The binder covers a mostly helical surface on the bacterial ribonuclease VapC. An aromatic patch of tryptophan and tyrosine lies there beside polar and charged side chains, with acidic loops at the edges. The binder is a 77-residue minibinder that meets this surface with two helices.

Target sequence: MIGLDTNVLARYYVADTADAESARQREAARRLIDSGAPLAVSKTALLELEWVMRGYYEFDPGRILRALRHLLALPYVEIEDRAAVEAALSHYESGLDFADAMHHAAYRQCRAMATFDDRRFARRAKRMGLTPPVVQPT

Starting binder sequence: ESEAERLIRRFRRFDREFRRRFRDLLELAAAVARAGSSSESDRLLRWIRRQMRSLLSLFGFVVRDFRRELRRIRRAQ

Structure prediction before any mutation:
């Protein structure tokens, strides 16, 4: 079982025309990920991958979602807490910030998720009908 | 906005978020250290170290990408 670091995933999913080193790294990442060897991807790596694609490469959410779904569909890839990640991807597709979606999905078995976070997250969760409901302590 | 200016703006945004995340880990490490020495605190400090190493690896990746792209843009001029 080989764990994938975020930079290996980034080489795989972000096309790069720069230089020979990045081309070698991209080919090495492709060989590893396409090899069929047992691979592991953590929730941290998924969060970091989405962050770098959105925050640095400025990919739109649709492109990011396609990359994340492709990764989850690869044979021999074990995703940490796959059920939560799949739920988070559905909410991300509906417009929820990915970090918020991943955080909320971790509480999917709870009666509610309590937060002091900004009204934007709580309001969006209510509009989307998320379960468990997101509530603000009073 | 020129291509170079867009690239620098993207990097600055990433850099700000990296610094915030790294500082948060440093503050957590300081809090664990103040709580005293135990096997639990040692385990948490090792976990924090791993997270910091992951962030530094990602930052290095982005810095190398930034340098390559900046060279490409300058050559096209």
């Amino acid at each position: 079982m080989i764990g994938l670091d975020t930079n290996v995933l980034a080489r795989y999913y972000v096309a790069d025309t720069a230089d020979a080193e990045s081309a070698r790294q991209r080919e090495a990442a492709r060989r590893l990920i396409d090899s069929g060897a047992p691979l592991a991807v953590s929730k941290t790596a998924l969060l970091e991958l989405e962050w770098v694609m959105r925050g640095y490469y400025e990919f739109d959410p649709g492109r990011i979602l396609r990359a994340l779904r492709h990764l989850l569909a690869l044979p021999y890839v074990e995703i940490e807490d796959r059920a939560a990640v799949e739920a988070a991807l559905s909410h991300y597709e509906s417009g929820l910030d990915f970090a918020d979606a991943m955080h909320h999905a971790a509480y999917r078995q709870c009666r509610a998720m309590a937060t002091f976070d900004d009204r934007r997250f709580a309001r969006r969760a209510k509009r989307m009908g998320l379960t468990p409901p997101v509530v603000q302590p009073t | 906005e020129s291509e170079a200016e867009r690239l620098i703006r993207r990097f600055r945004r990433f850099d700000r978020e990296f610094r915030r995340r790294f500082r948060d880990l440093l503050e957590l490490a300081a809090a664990v250290a103040r709580a005293g020495s135990s096997s639990e605190s040692d385990r948490l400090l090792r976990w924090i170290r791993r997270q910091m190493r992951s962030l530094l690896s990602l930052f290095g990746f982005v810095v190398r990408d930034f340098r390559r792209e900046l060279r490409r843009i300058r050559r096209a001029q």

Every structure and every gain or loss in binding described here comes from computation, and none has been checked by experiment. Each variant is made from the best design so far, called the incumbent, and is compared with it. Replacements are always in the binder.

What does L58M do? The binder's Leu58, in the second helix, rests against the target's Thr6, Glu48 and Trp51.

Prediction: The effect on binding is negative, and the starting design remains the incumbent. The variant cannot be placed on the target with confidence, so its contacts are unknown. Methionine is hydrophobic like leucine, but longer and more flexible, and it may fit this spot poorly.

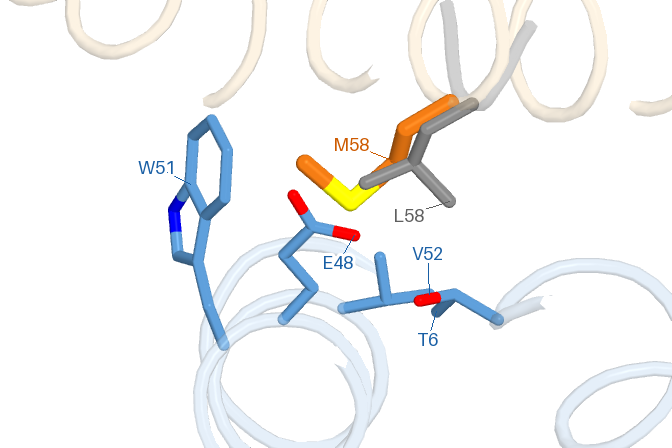
L58M with the target's Thr6, Glu48, Trp51 and Val52; in the close-ups the old side chain is gray, the new one orange and the target's residues blue. Throughout, dashed lines are the polar contacts of just the one model drawn; a bond that most other predictions lack is treated as absent in the text.

How does G60N fare? The binder's Gly60 lies in the second helix and has no regular contact with the target.

Prediction: Binding is stronger, and G60N is carried forward. Asn60 makes no lasting contact either, so the interface does not explain the gain. Glycine favors a flexible backbone, and replacing it may steady the helix.

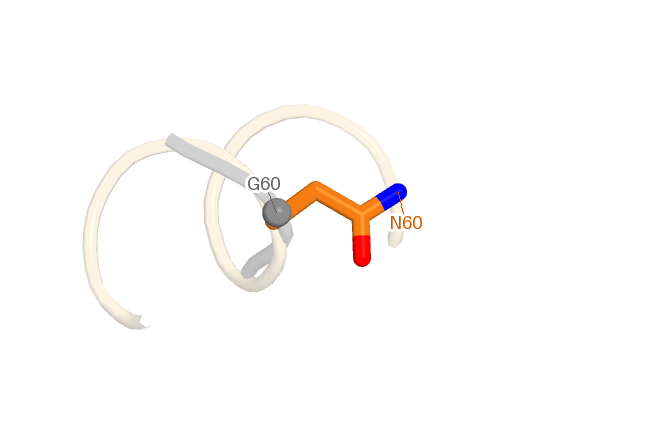
G60N, with no target residue near enough to be drawn.

What follows from E17S? In the binder's first helix, Glu17 leans against the target's Trp51.

Prediction: The effect is positive, and E17S joins the incumbent. Ser17 still touches Trp51 and now forms a hydrogen bond with it, while the binder's Arg10 gains contact with the target's Tyr56. A small neutral hydroxyl probably suits the edge of the indole ring better than a long charged side chain that prefers to stay in water.

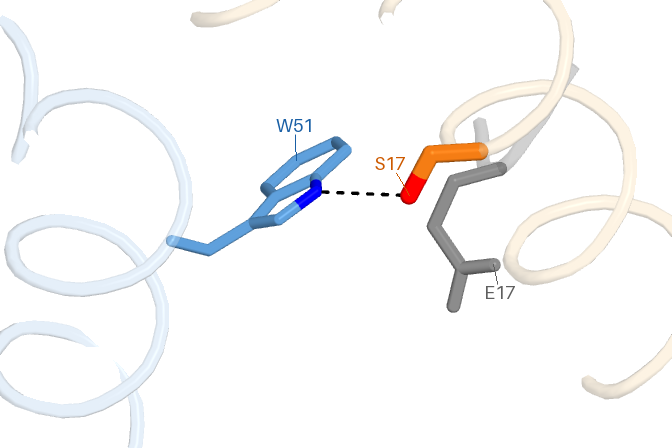
E17S beside the target's Trp51.

What happens with V62D? The binder's Val62, in the second helix, sits against the ring of the target's Tyr56.

Prediction: Binding is much weaker, and the incumbent stands. No reliable bound arrangement emerges. Aspartate is close to valine in size, but burying its charge against an aromatic patch would cost it its surrounding water, which is the likely problem.

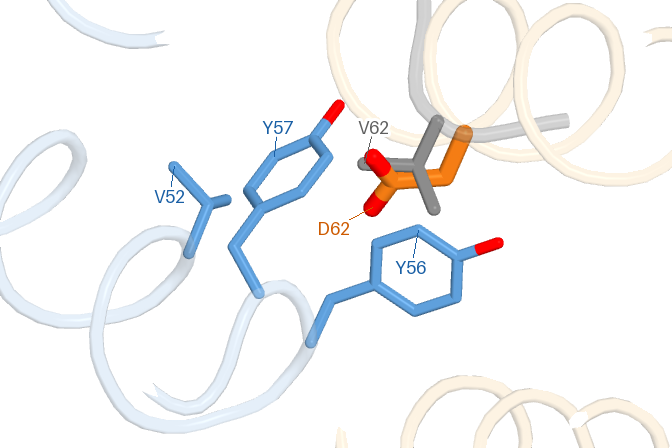
V62D, with the variant laid onto the earlier design's pose, near the target's Val52, Tyr56 and Tyr57.

How does S54T compare? The binder's Ser54, in the second helix, donates a hydrogen bond to the target's Glu48.

Prediction: The variant binds more weakly, so serine stays. Thr54 only grazes Glu48, and the hydrogen bond is gone. Threonine also has a hydroxyl, but its extra methyl group may keep it from turning toward the carboxylate.

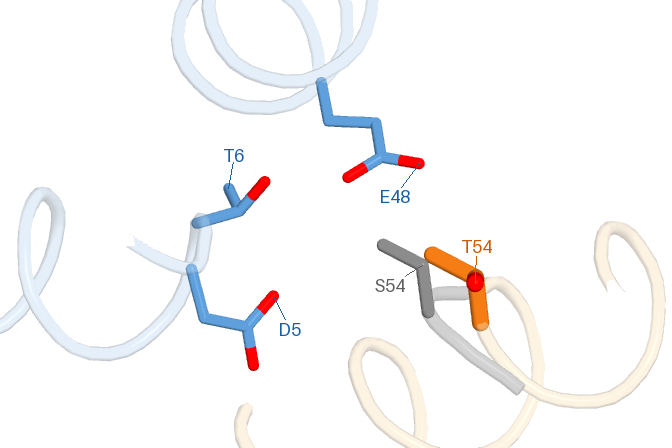
S54T near the target's Asp5, Thr6 and Glu48.

What is the effect of F61Y? The binder's Phe61, in the second helix, lies across the target's Asn7, Ala10 and Arg11.

Prediction: It is negative, and the replacement is dropped. Tyr61 touches the same residues, and the binder's Asp65 even gains a hydrogen bond and close contact with the target's Tyr56. These contacts do not account for the loss. The added hydroxyl may be hard to accommodate where a plain ring fits.

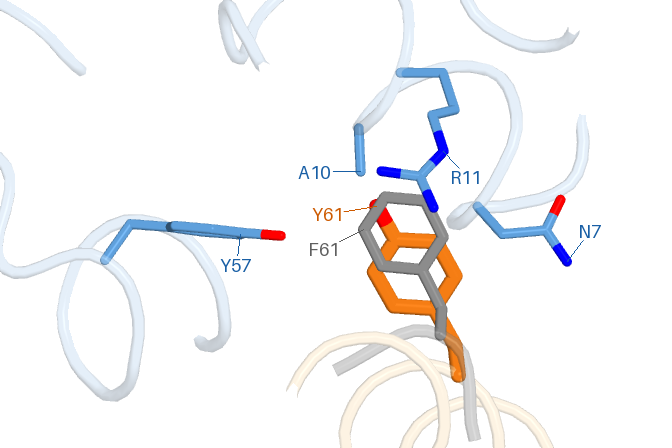
F61Y with the target's Asn7, Ala10, Arg11 and Tyr57.

What does R68D bring? Toward the end of the second helix, the binder's Arg68 touches the target's Asp19 and forms a hydrogen bond with Ser22, while lying near the positive charge of the target's Arg11.

Prediction: Weaker binding results, and the incumbent is unchanged. Asp68 still touches Asp19, now putting negative charge beside negative charge. The bond to Ser22 is lost, as is the contact between the binder's Arg10 and the target's Tyr56. Reversing the charge seems to trade one repulsion for another.

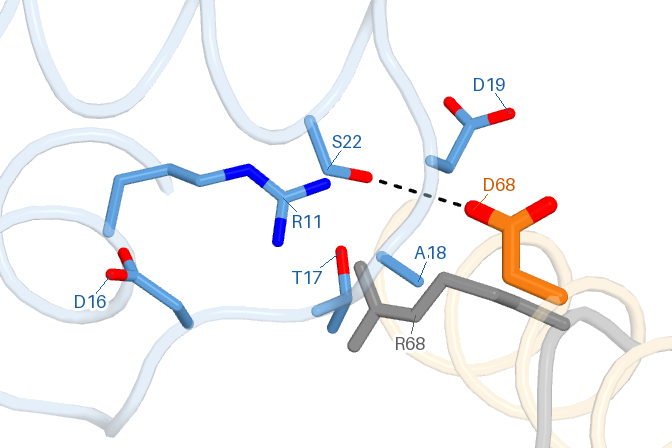
R68D among the target's Arg11, Asp16, Thr17, Ala18, Asp19 and Ser22.

Where does F14V lead? From the first helix, the binder's Phe14 spreads over the target's Trp51, Val52, Gly55 and Tyr56.

Prediction: The effect is strongly negative, and phenylalanine is kept. The modelling finds no convincing position for this variant on the target. Valine is hydrophobic but probably too short to fill the space between Trp51 and Tyr56, which suggests that this site needs bulk as well.

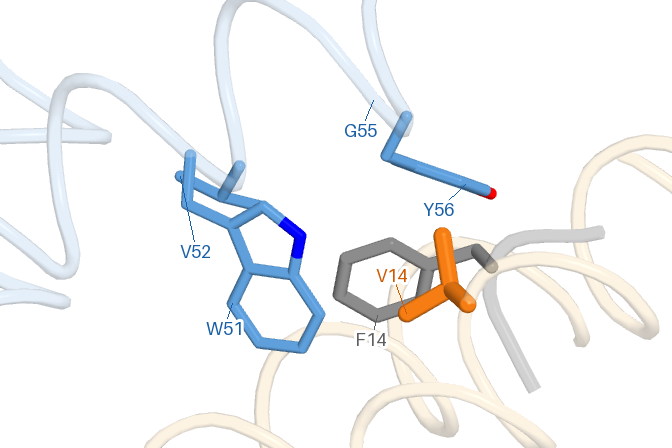
F14V with the target's Trp51, Val52, Gly55 and Tyr56.

What about R68A? The binder's Arg68 still touches the target's Asp19, bonds to Ser22 and sits close to Arg11.

Prediction: Binding becomes stronger, and the variant is the new incumbent. Ala68 rests against the target's Ala18 and Asp19 and gives up the hydrogen bond to Ser22. With Arg11 on one side and Asp19 on the other, either charge has a like-charged neighbor here. A small neutral side chain plausibly avoids both conflicts.

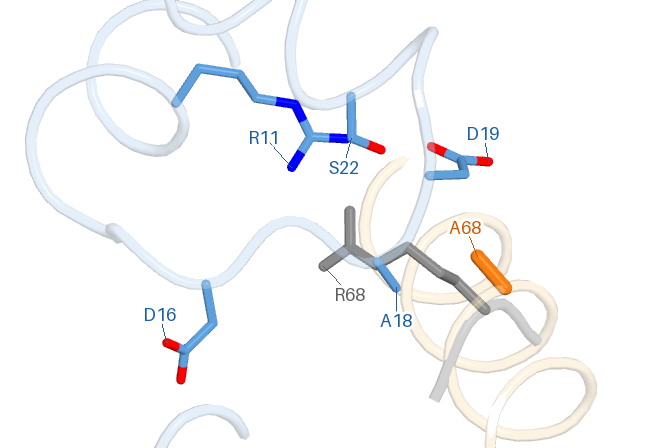
R68A among the target's Arg11, Asp16, Ala18, Asp19 and Ser22.

How does F18H turn out? The binder's Phe18, in the first helix, presses against the target's Trp51.

Prediction: This replacement weakens binding and is set aside. His18 keeps the contact with Trp51, and the binder's Ser57 gains a hydrogen bond to the target's Asn7. The smaller, more polar ring probably makes a poorer hydrophobic partner for tryptophan.

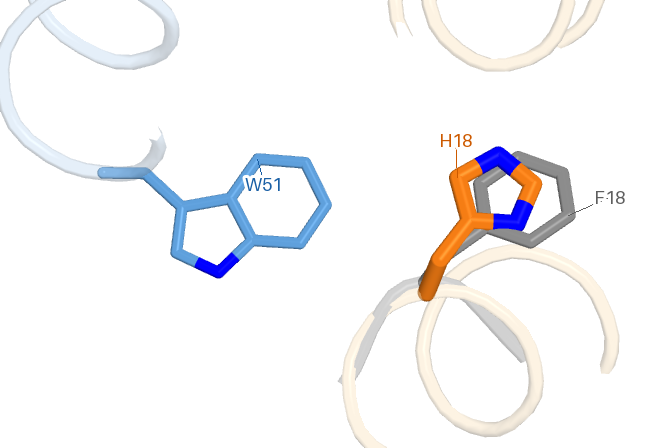
F18H beside the target's Trp51.

What comes of F66H? In the second helix, the binder's Phe66 just brushes the target's Tyr56.

Prediction: Binding is essentially unchanged, so the incumbent keeps Phe66. His66 lies against Tyr56 and forms a hydrogen bond with it, and the binder's Val62 gains contact with the target's Val52. The new bond may do no more than replace one that water would supply. Added contacts need not mean a better design.

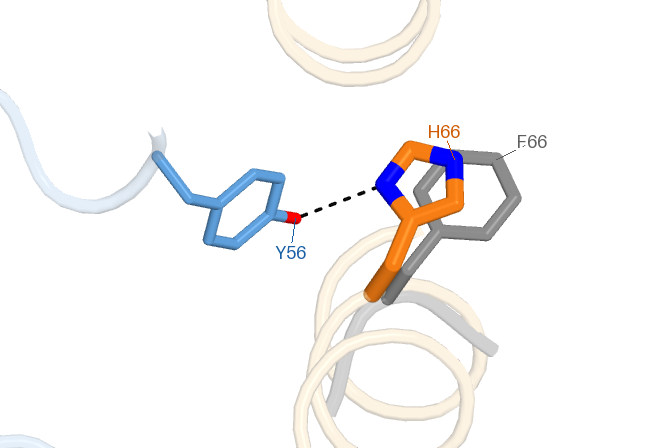
F66H beside the target's Tyr56.

What does F61W change? The binder's Phe61 continues to cover the target's Asn7, Ala10 and Arg11.

Prediction: The effect is negative, and Phe61 stays. Trp61 meets the same residues. The binder's Phe66 gains a backbone hydrogen bond to the target's Tyr56, while Ala68 loses touch with the target's Asp19. Tyrosine and tryptophan both add size and a polar group without finding new partners, so the site seems to prefer the compact, nonpolar ring.

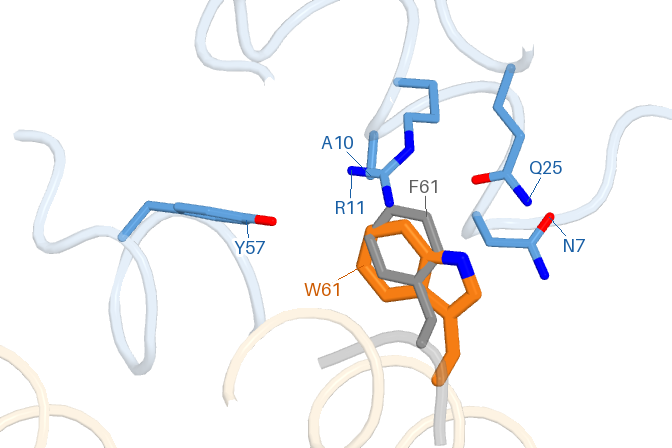
F61W with the target's Asn7, Ala10, Arg11, Gln25 and Tyr57.

How does L58T fare? In the incumbent, the binder's Leu58 contacts the target's Thr6, Glu48, Trp51 and Val52.

Prediction: Stronger binding follows, and L58T is adopted. Thr58 no longer reaches Val52, but keeps the other contacts and adds a hydrogen bond to Glu48. The binder's Leu55 gains a backbone hydrogen bond to Glu48, Val62 meets the target's Val52, and Phe66 settles against Tyr56. Meanwhile Ser17 loses its packing against Trp51, and Ala68 its contact with Asp19.

Threonine offers a methyl group for the nonpolar neighbors and a hydroxyl for the acid. Its shortness may also let the helix seat more closely, which would fit the poorer showing of the longer methionine.

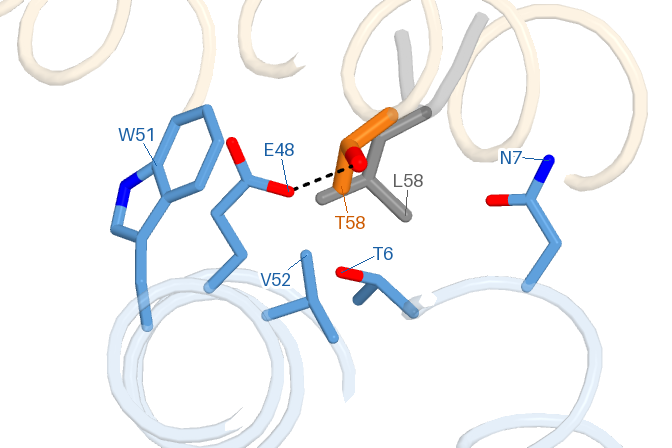
L58T with the target's Thr6, Asn7, Glu48, Trp51 and Val52.

What happens with A68R? The binder's Ala68 now makes only glancing contact with the target's Ala18 and Asp19.

Prediction: The effect on binding is negative, and alanine is retained. Arg68 touches Asp19 and forms a salt bridge with it, but again comes close to the target's Arg11. That repulsion, together with the cost of fixing a flexible side chain in place, apparently outweighs the bridge.

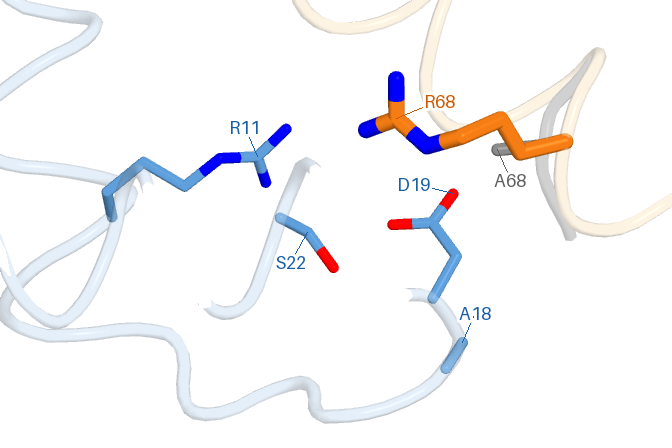
A68R near the target's Arg11, Ala18, Asp19 and Ser22.

What is the result of S17E? The binder's Ser17 holds a hydrogen bond to the target's Trp51.

Prediction: Binding is far weaker, and Ser17 remains. Glu17 lies against Trp51 without that bond, and the binder's Thr58 loses contact with the target's Thr6. The binder's Asp65 gains contact with the target's Tyr56 and Phe66 gains a backbone hydrogen bond to it, evidently without compensating. The exchange favors serine in both directions, supporting the idea that a small neutral partner suits this edge of Trp51.

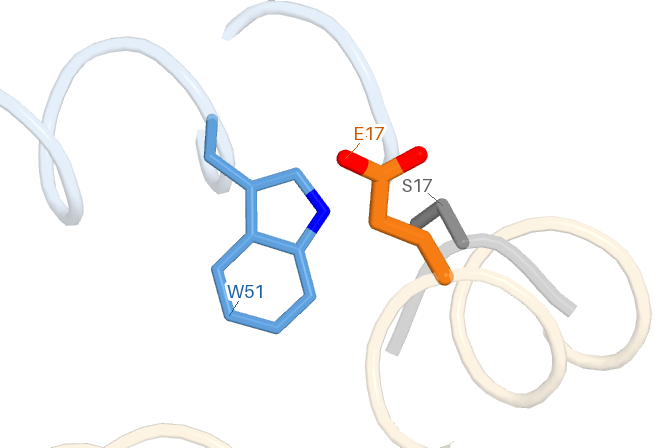
S17E beside the target's Trp51.

How does R19Q compare? The binder's Arg19 is in the first helix and has no consistent partner on the target.

Prediction: There is no appreciable change, and the incumbent is kept. Gln19 likewise stays clear of the target, so losing a charge here seems to matter little.

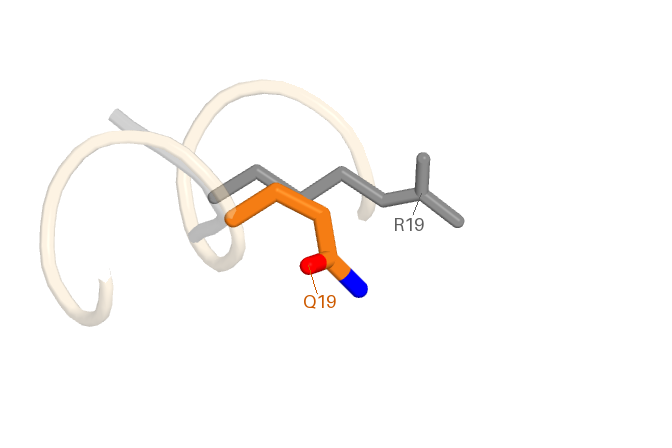
R19Q, with no target residue close enough to be shown.

The best design overall carries E17S+L58T+G60N+R68A. Its predicted binding is much stronger than that of the starting design, and its interface is modelled with confidence.

Final binder sequence: ESEAERLIRRFRRFDRSFRRRFRDLLELAAAVARAGSSSESDRLLRWIRRQMRSLLSTFNFVVRDFRAELRRIRRAQ

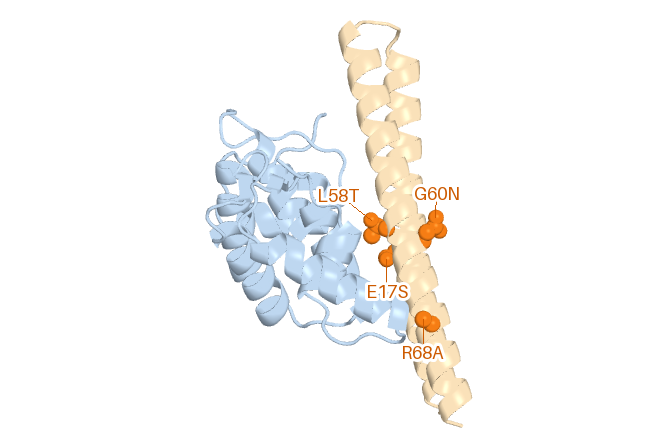
The whole final complex, with the target pale blue, the binder pale orange and the side chains that differ from the start as orange spheres.

The predictions favor a binder that covers the target's Trp51, Val52 and Tyr56 with well-fitted hydrophobic side chains. That means a large ring at binder position 14, phenylalanine at 18 and a nonpolar residue such as valine at 62. Phenylalanine at 61 is the preferred cover for the target's Asn7, Ala10 and Arg11. Around this core, the predictions favor small hydroxyl-bearing residues: the binder's Ser17 for the target's Trp51, and Ser54 and Thr58 for its Glu48. They also favor alanine at 68 and asparagine over glycine at 60, while the replacements tried at 19 and 66 make little difference.

In the final model, the binder's Arg10 and Arg13 form salt bridges with the target's Glu58, and the binder's Asp65 pairs with the target's Arg11 and bonds to Tyr57. No variant tests these positions, so their worth is less certain.

The changes to avoid, according to the predictions, are above all an acid at 17 or 62 and a small side chain at 14. Histidine at 18, threonine at 54, methionine at 58, larger rings at 61 and either charge at 68 are also disfavored.